The target is the alpha subunit of DNA-directed RNA polymerase from Sphingobacterium, possibly a single domain of it.

Target sequence: MNPSEIISKLKELQARGEHMVSISELLDFIQRRNEELLYGVDLFNERFSLDPQLVTLLNDHGINTVGDLCSKSITDLLRIKSFGKRRGYQIYDFLRQFNLKLAP

Starting nanobody (VHH), numbered sequentially along the chain: QVQLVESGGGLVRTGGSLRLSCAASGSISGDSNFKWYRQAPGLQREWIATINSRGRVLYASSVEGRFTGSRENEETVYLYLNNLEPEDTAVYYCEVSFLYGAGRYWGQGTQVTVSS

Backbone model:
């Protein structure tokens, strides 16, 4: 999350005369911006610590971006040949770092 | 605004080789990935390779060992197609995408036809 984006949201609210904002509203804004920033990002990324063999497997099944990954449930992923519990844990750990989740 | 132009396609015999090029017309700022895809008539686009900003390449299982990707600079990548088979016949596309905000841009494609 880029701090300047949070500041911009707060300035927008201030310009509209809002002097109180709920913690829930601010958290929802932060989460939406986090998703907007990350969903288009390619899984083959030097800033990610994903195993290249795992990324290849996902790409072979049409899962190329963080957003593609988040659109899948763990059940969807476990249907992929060679995708077992260990790779499931790797995906959970990866998404948790960015406050993201697989689909239910 | 990024415009991509693929080139280097053509007709080759089975076992032949081609070099495809993808050039961006415009500034590529920030981290970017170039991807190669191909699409045969009536089929969905197939991911072939991804080349990151540092020139590292990830290959689809179907082409590993036969195709080689490389990145000349921030705006230009290549795909070397070796040991071509009729099943490699397709329009080959490149795409560029960015870490933050910039969206994804596609070229018009270049036709590769492999004859027996």
């Amino acid at each position: 999350m880029n701090p300047s984006e949070i500041i911009s949201k707060l300035k927008e609210l201030q310009a509209r005369g809002e002097h109180m904002v709920s913690i829930s509203e601010l958290l929802d804004f932060i989460q939406r911006r986090n998703e907007e920033l990350l969903y288009g990002v390619d899984l083959f990324n030097e800033r990610f610590s994903l195993d290249p063999q795992l990324v290849t497997l996902l790409n072979d099944h049409g899962i190329n971006t963080v957003g593609d990954l988040c659109s899948k449930s763990i059940t969807d992923l476990l249907r992929i040949k060679s995708f077992g519990k260990r790779r499931g844990y790797q995906i959970y750990d990866f998404l948790r770092q960015f406050n993201l989740k697989l689909a239910p | 605004q990024v415009q991509l132009v693929e080139s280097g396609g053509g007709l080759v015999r089975t076992g032949g080789s081609l070099r495809l090029s993808c050039a961006a017309s415009g500034s590529i700022s920030g981290d970017s990935n170039f991807k190669w895809y191909r699409q045969a008539p009536g089929l969905q686009r197939e991911w072939i390779a991804t080349i990151n900003s540092r020139g590292r390449v990830l290959y689809a299982s179907s082409v590993e060992g036969r195709f080689t990707g490389s990145r000349e600079n921030e705006e230009t990548v290549y795909l070397y197609l070796n040991n071509l088979e009729p099943e490699d016949t397709a329009v080959y596309y490149c795409e560029v995408s960015f870490l933050y905000g910039a969206g994804r841009y596609w070229g018009q494609g270049t036709q590769v036809t492999v004859s027996s």

All structures here are predicted, and every binding outcome is computed from them rather than measured.

## Design 1: L99Y

The swap L99Y, in the binder's CDR3, is predicted to be neutral. Leucine rests against target R47, while tyrosine keeps that contact and also reaches V41 and N45. Touching more of the target brings no evident benefit here, and the starting sequence remains the working design.

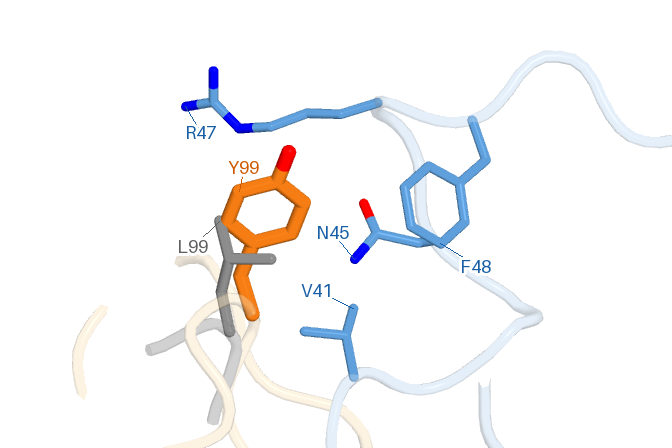
L99Y beside target V41, N45, R47 and F48, with the old side chain gray, the new one orange and target residues blue. The close-ups each come from a single predicted structure, whose polar contacts are dashed; the discussion ignores those that don't recur across predictions.

## Design 2: K35Y

With K35Y in CDR1, predicted binding is much weaker than for the working design. The lysine forms a salt bridge with target D42, whereas the tyrosine variant cannot be placed reliably on the target. The likely cost is the loss of a positive charge opposite the aspartate, perhaps compounded by the bulk of a rigid ring.

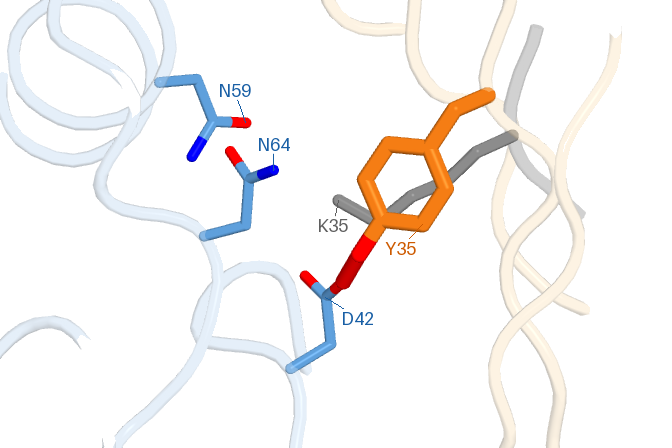
K35Y with target D42, N59 and N64.

## Design 3: L58W

L58W, in CDR2, underperforms by a wide margin in silico. The leucine lies against target F44, V55 and T56, a largely nonpolar patch. With tryptophan, no dependable binding arrangement emerges. Both side chains are hydrophobic, so the trouble is probably one of shape, with the broad indole crowding a space that leucine fits.

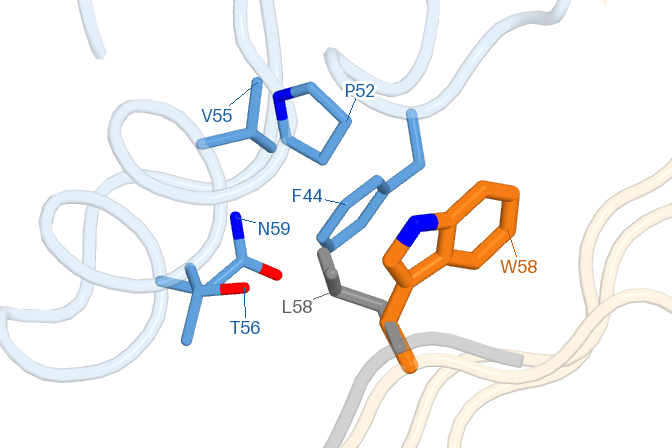
L58W with target F44, P52, V55, T56 and N59.

## Design 4: L58A

L58A is expected to reduce affinity sharply, and it too leaves the binding geometry uncertain. Alanine's methyl group is presumably too short to cover target F44, V55 and T56 as leucine does. Taken with the tryptophan result, this suggests that the patch needs a nonpolar partner of intermediate size. The working design keeps L58.

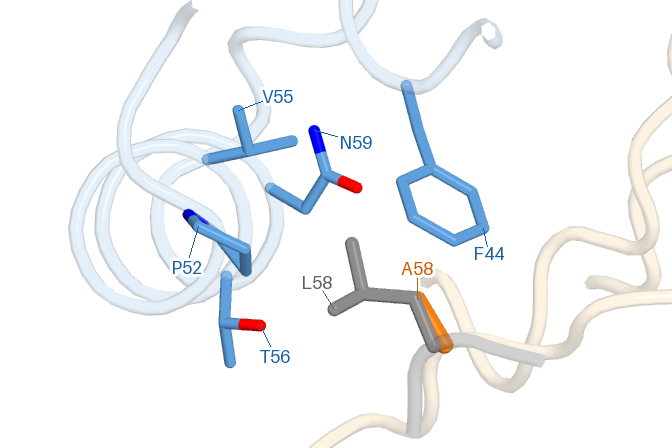
L58A with target F44, P52, V55, T56 and N59.

## Design 5: T50Y

The CDR2 swap T50Y scores far below the working design. Threonine sits against the ring of target F44, but the tyrosine variant yields no trustworthy model of the complex. Although aromatic rings often pair well, they need room to do so, and the space beside F44 may admit only a compact side chain.

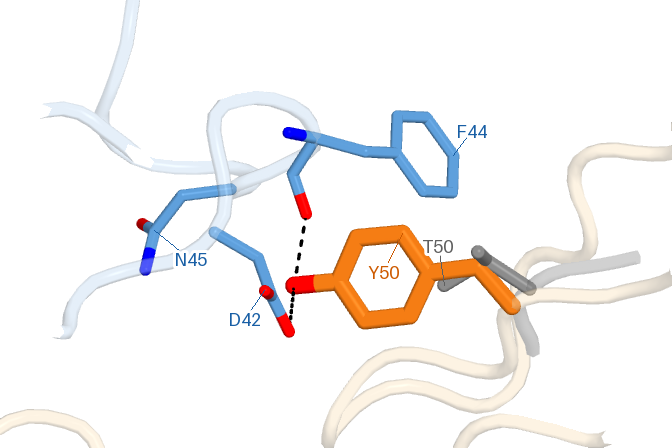
T50Y with target D42, F44 and N45.

## Design 6: N52F

N52F, also in CDR2, is predicted to be strongly deleterious. The asparagine touches target F44 and hydrogen-bonds to E46. Phenylalanine is larger and cannot make that bond, and the variant's position on the target is unresolved. A small polar side chain appears better suited to this meeting of aromatic and acidic surfaces.

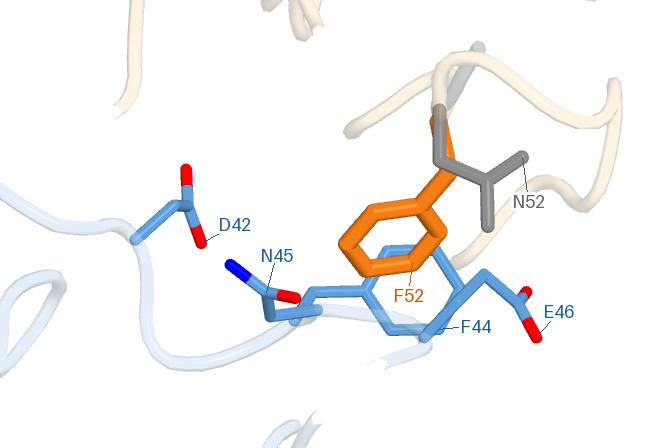
N52F laid onto the working design's pose, with target D42, F44, N45 and E46.

## Design 7: L99R

For L99R in CDR3, predicted binding is far weaker. Leucine offers an uncharged surface to target R47, whereas arginine would bring a second positive charge close to it. No reliable complex is obtained, so repulsion is only an inference, but it fits the earlier tolerance of uncharged tyrosine.

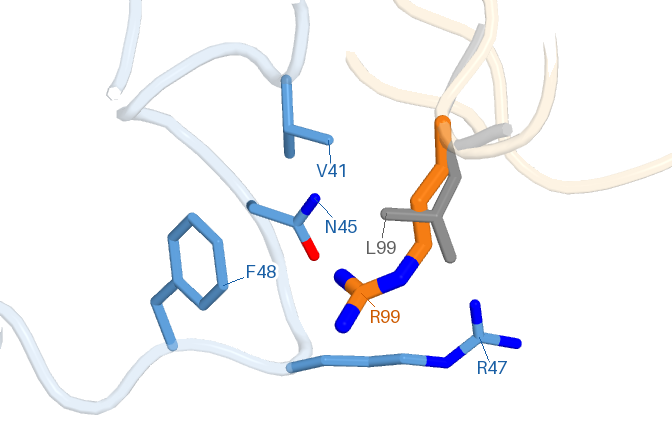
L99R laid onto the working design's pose, with target V41, N45, R47 and F48.

## Design 8: Y100H

Y100H, in CDR3, underperforms the working design in silico. The tyrosine has no consistent contact with the target at this stage, and the smaller, more polar histidine leaves the binder's placement in doubt. The contacts do not explain the loss, and Y100 is retained.

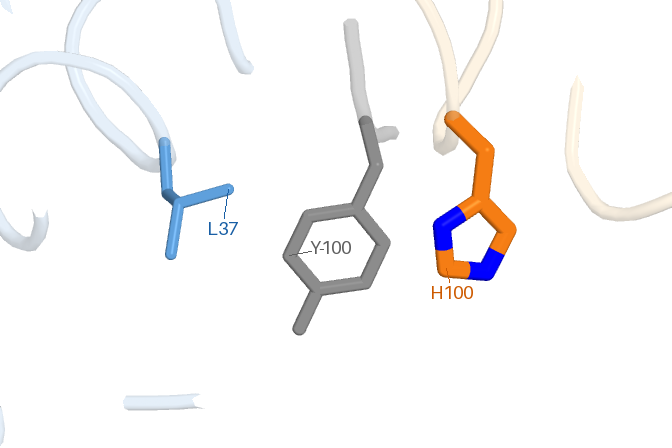
Y100H laid onto the working design's pose, with target L37.

## Design 9: G101S

The CDR3 swap G101S scores about level with the working design. Neither glycine nor serine engages the target steadily, although the neighboring binder residue Y100 now leans against target R47. The loop seems to tolerate a small side chain without profiting from it, so the swap is not carried forward.

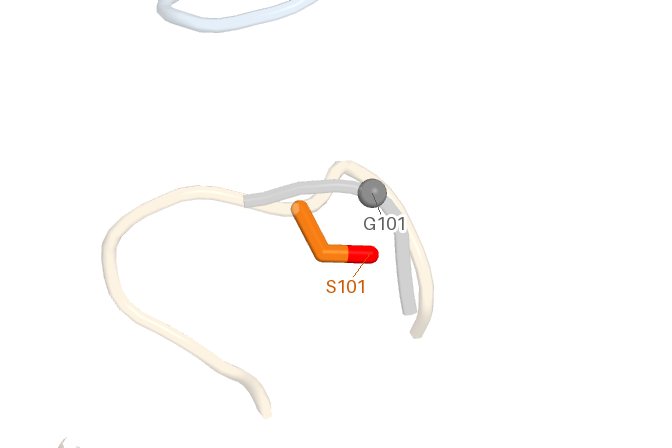
G101S, with no target residue close enough to be drawn.

## Design 10: Y59V

Y59V, in CDR2, is expected to enhance affinity. Tyrosine only grazes target T56, and valine does the same, so direct contacts do not account for the gain. An indirect effect is possible, since β-branched valine favors an extended backbone and sits next to binder L58. This variant becomes the working design.

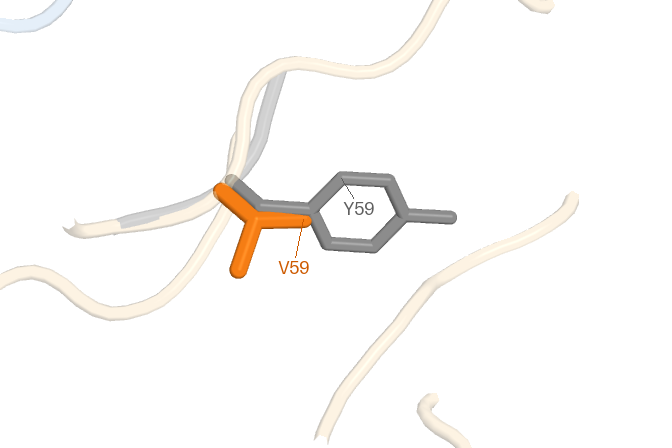
Y59V, with no target residue near enough to be shown.

## Design 11: L99W

L99W, in CDR3, outperforms the working design in silico. Leucine here touches target V41 and R47, and tryptophan extends the contact to L38 and F48. Elsewhere, binder K35 settles against target D42 and N64, and binder R54 gains a salt bridge with target E46.

The broad, uncharged indole plausibly covers hydrophobic surface that neither leucine nor tyrosine reaches, while avoiding the like charge that arginine would present to R47. The working design now carries Y59V+L99W.

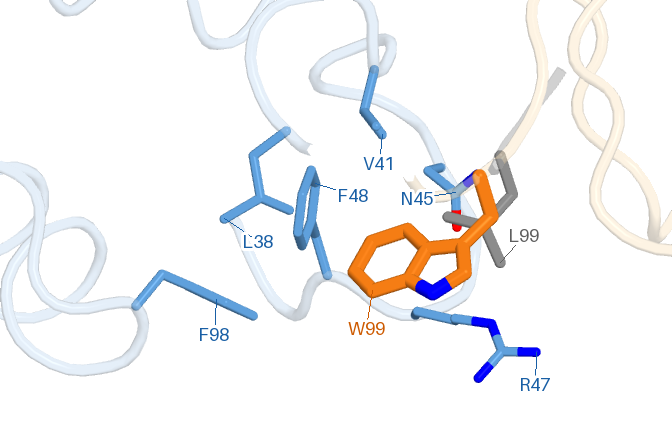
L99W with target L38, V41, N45, R47, F48 and F98.

## Design 12: G103P

G103P, in CDR3, is predicted to be highly deleterious. Neither residue makes a lasting contact with the target, but binder K35 loses its contact with target N64. Glycine allows backbone angles that proline's ring forbids, so the swap may distort the loop and shift how the binder sits. G103 stays.

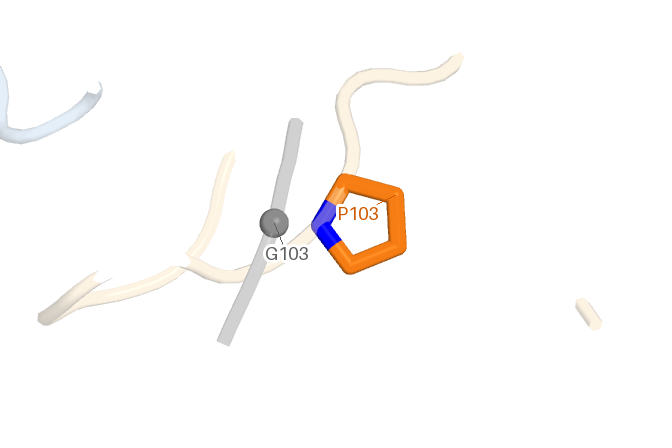
G103P, with no target residue within drawing range.

## Design 13: S97Q

With S97Q in CDR3, the design scores well below the working design. Serine just brushes target G40 and D42, while glutamine presses against D42 and hydrogen-bonds to its backbone. At the same time, binder W99 loses contact with target L38. The longer side chain may displace the loop, gaining a hydrogen bond at the expense of more valuable hydrophobic packing.

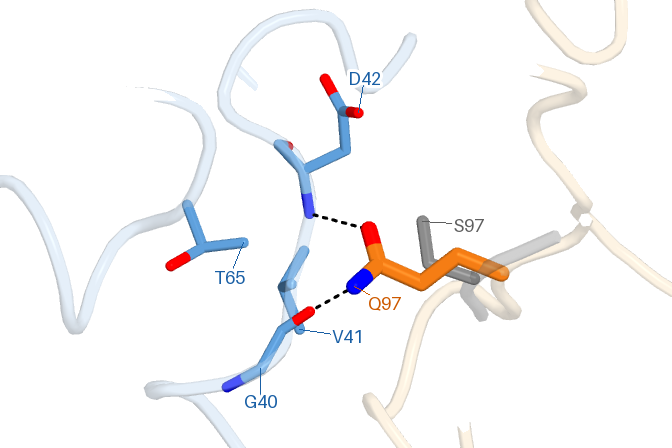
S97Q with target G40, V41, D42 and T65.

## Design 14: N52K

The CDR2 swap N52K is expected to reduce affinity greatly. In the current working design, the asparagine rests against target F44. Lysine might seem a good match for nearby target E46, yet the variant finds no well-defined placement. As with phenylalanine, the side chain may simply be too large, whatever its charge.

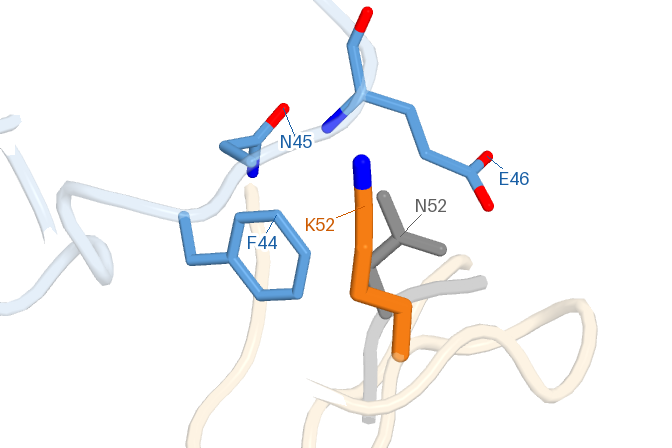
N52K with target F44, N45 and E46.

## Design 15: N52W

N52W also underperforms heavily in silico. Asparagine's compact contact with target F44 gives way to a complex too uncertain to interpret. Phenylalanine, lysine and tryptophan differ in chemistry but are all larger than asparagine, which points to limited space as the common cause. The working design keeps N52.

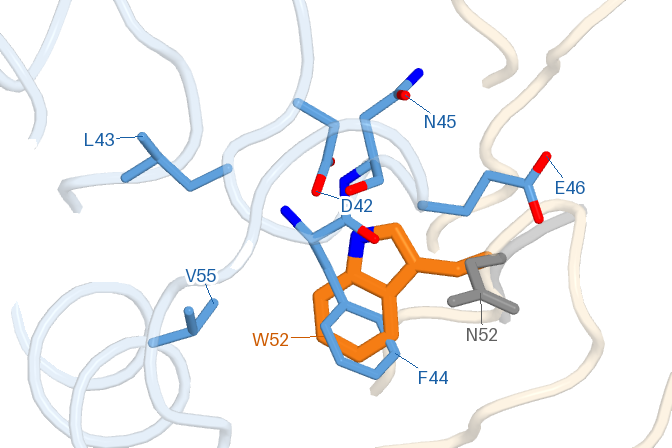
N52W laid onto the working design's pose, with target D42, L43, F44, N45, E46 and V55.

## Design 16: N33T

N33T, in CDR1, is predicted to be beneficial. Asparagine touches target D42 and hydrogen-bonds both to it and to the backbone of F44. Threonine keeps only the packing against D42, but new contacts appear around it. Binder N52 takes over the bond to the F44 backbone, binder T50 hydrogen-bonds to target N59, and framework residue Y37 meets target N64.

The shorter side chain may let the surrounding surfaces fit together more closely, outweighing its own lost bonds. The working design becomes N33T+Y59V+L99W.

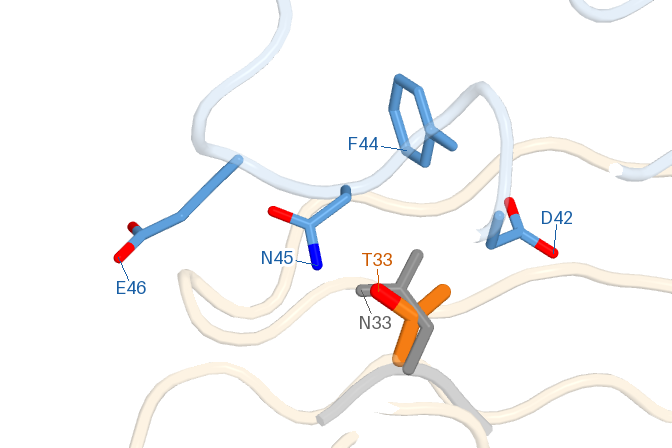
N33T with target D42, F44, N45 and E46.

## Design 17: D31Y

Predicted binding is much weaker with D31Y in CDR1. The aspartate forms a salt bridge with target R47 and a backbone hydrogen bond to N45, though it lies near the like charge of E46. Tyrosine merely lies against R47. Binder K35 and T50 also lose their hydrogen bonds to target N64 and N59, respectively, and binder Y37 parts from N64. The salt bridge appears to be worth more than relief from repulsion by E46.

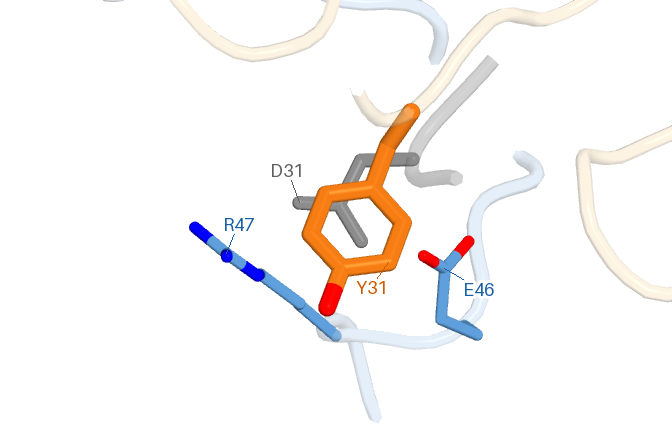
D31Y with target E46 and R47.

## Design 18: W99L

W99L, which restores the original CDR3 residue, scores below the working design. Tryptophan spans target L38, V41, N45, R47 and F48, but leucine reaches only V41 and R47. Binder Y37, S53 and Y100 also lose interactions with target N64, E46 and M1, respectively. Binder N52 gains a hydrogen bond and R56 a salt bridge, both with target E46, without making up the difference. The indole's wider coverage evidently still matters alongside T33, and W99 stays.

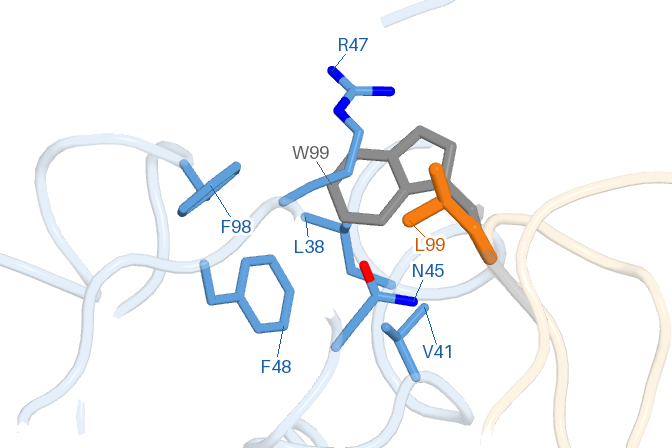
W99L with target L38, V41, N45, R47, F48 and F98.

## Design 19: T50I

The CDR2 swap T50I is expected to reduce affinity. Both residues touch target F44, but only threonine has a hydroxyl to bond with target N59. Framework residue W47 gains hydrogen bonds to target D60 and the backbone of N59, while binder K35 loses packing against target D42, Y37 against N64, and S53 its bond to E46. Together with the larger loss for tyrosine, this suggests that the position needs both small size and a well-placed hydroxyl.

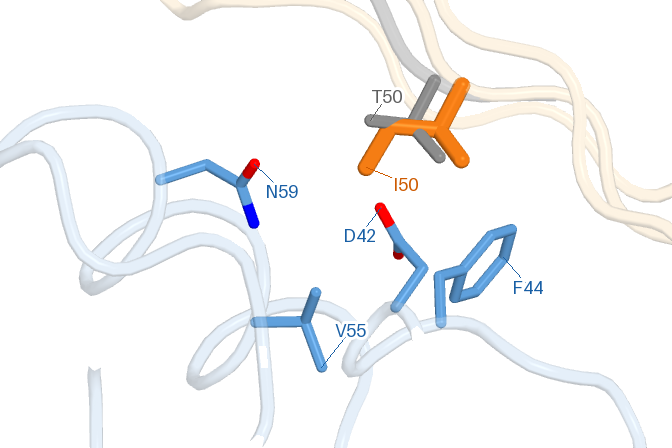
T50I with target D42, F44, V55 and N59.

## The final design

The best design overall is N33T+Y59V+L99W. It far outperforms the starting nanobody in silico, and its interface is modelled with confidence.

Final sequence: QVQLVESGGGLVRTGGSLRLSCAASGSISGDSTFKWYRQAPGLQREWIATINSRGRVLVASSVEGRFTGSRENEETVYLYLNNLEPEDTAVYYCEVSFWYGAGRYWGQGTQVTVSS

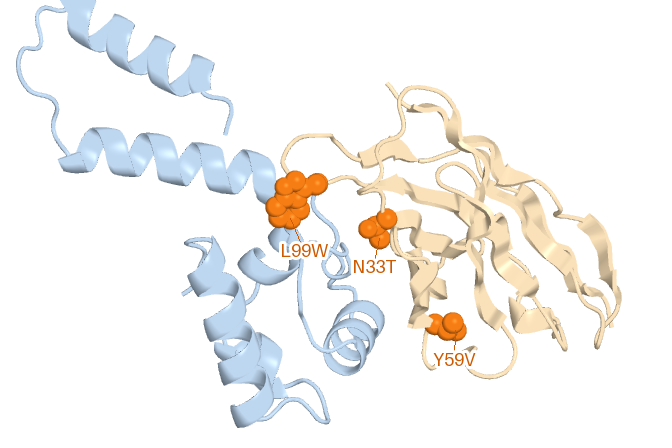
The whole final complex, with the target pale blue, the binder pale orange and the side chains that differ from the start as orange spheres.

## What this target wants from a binder

The predictions favor a close fit around target F44, with a medium-sized nonpolar leucine at binder position 58, which also covers target P52 and V55, and compact polar residues at 50 and 52. They favor a large, uncharged aromatic at 99, where tryptophan spans target L38, V41, N45, R47 and F48. Beside it, binder Y100 reaches target M1, N34, L37 and L38 in the final model.

Around these patches, the models prefer complementary charges, with binder K35 facing target D42 and binder D31 facing target R47. Threonine is favored over asparagine at 33, and valine over tyrosine at 59, the latter for reasons the contacts do not reveal. Binder W47 and S61 meet the target around D60, though their importance is untested.

The swaps to avoid, on these predictions, are those that add bulk at 50, 52 or 97, make 58 much larger or smaller, or remove the salt bridges at 31 and 35. Arginine at 99, histidine at 100 and proline at 103 are also disfavored. A new contact at the swapped position is a poor guide on its own, because the models favor side chains that also let their neighbors stay engaged with the target.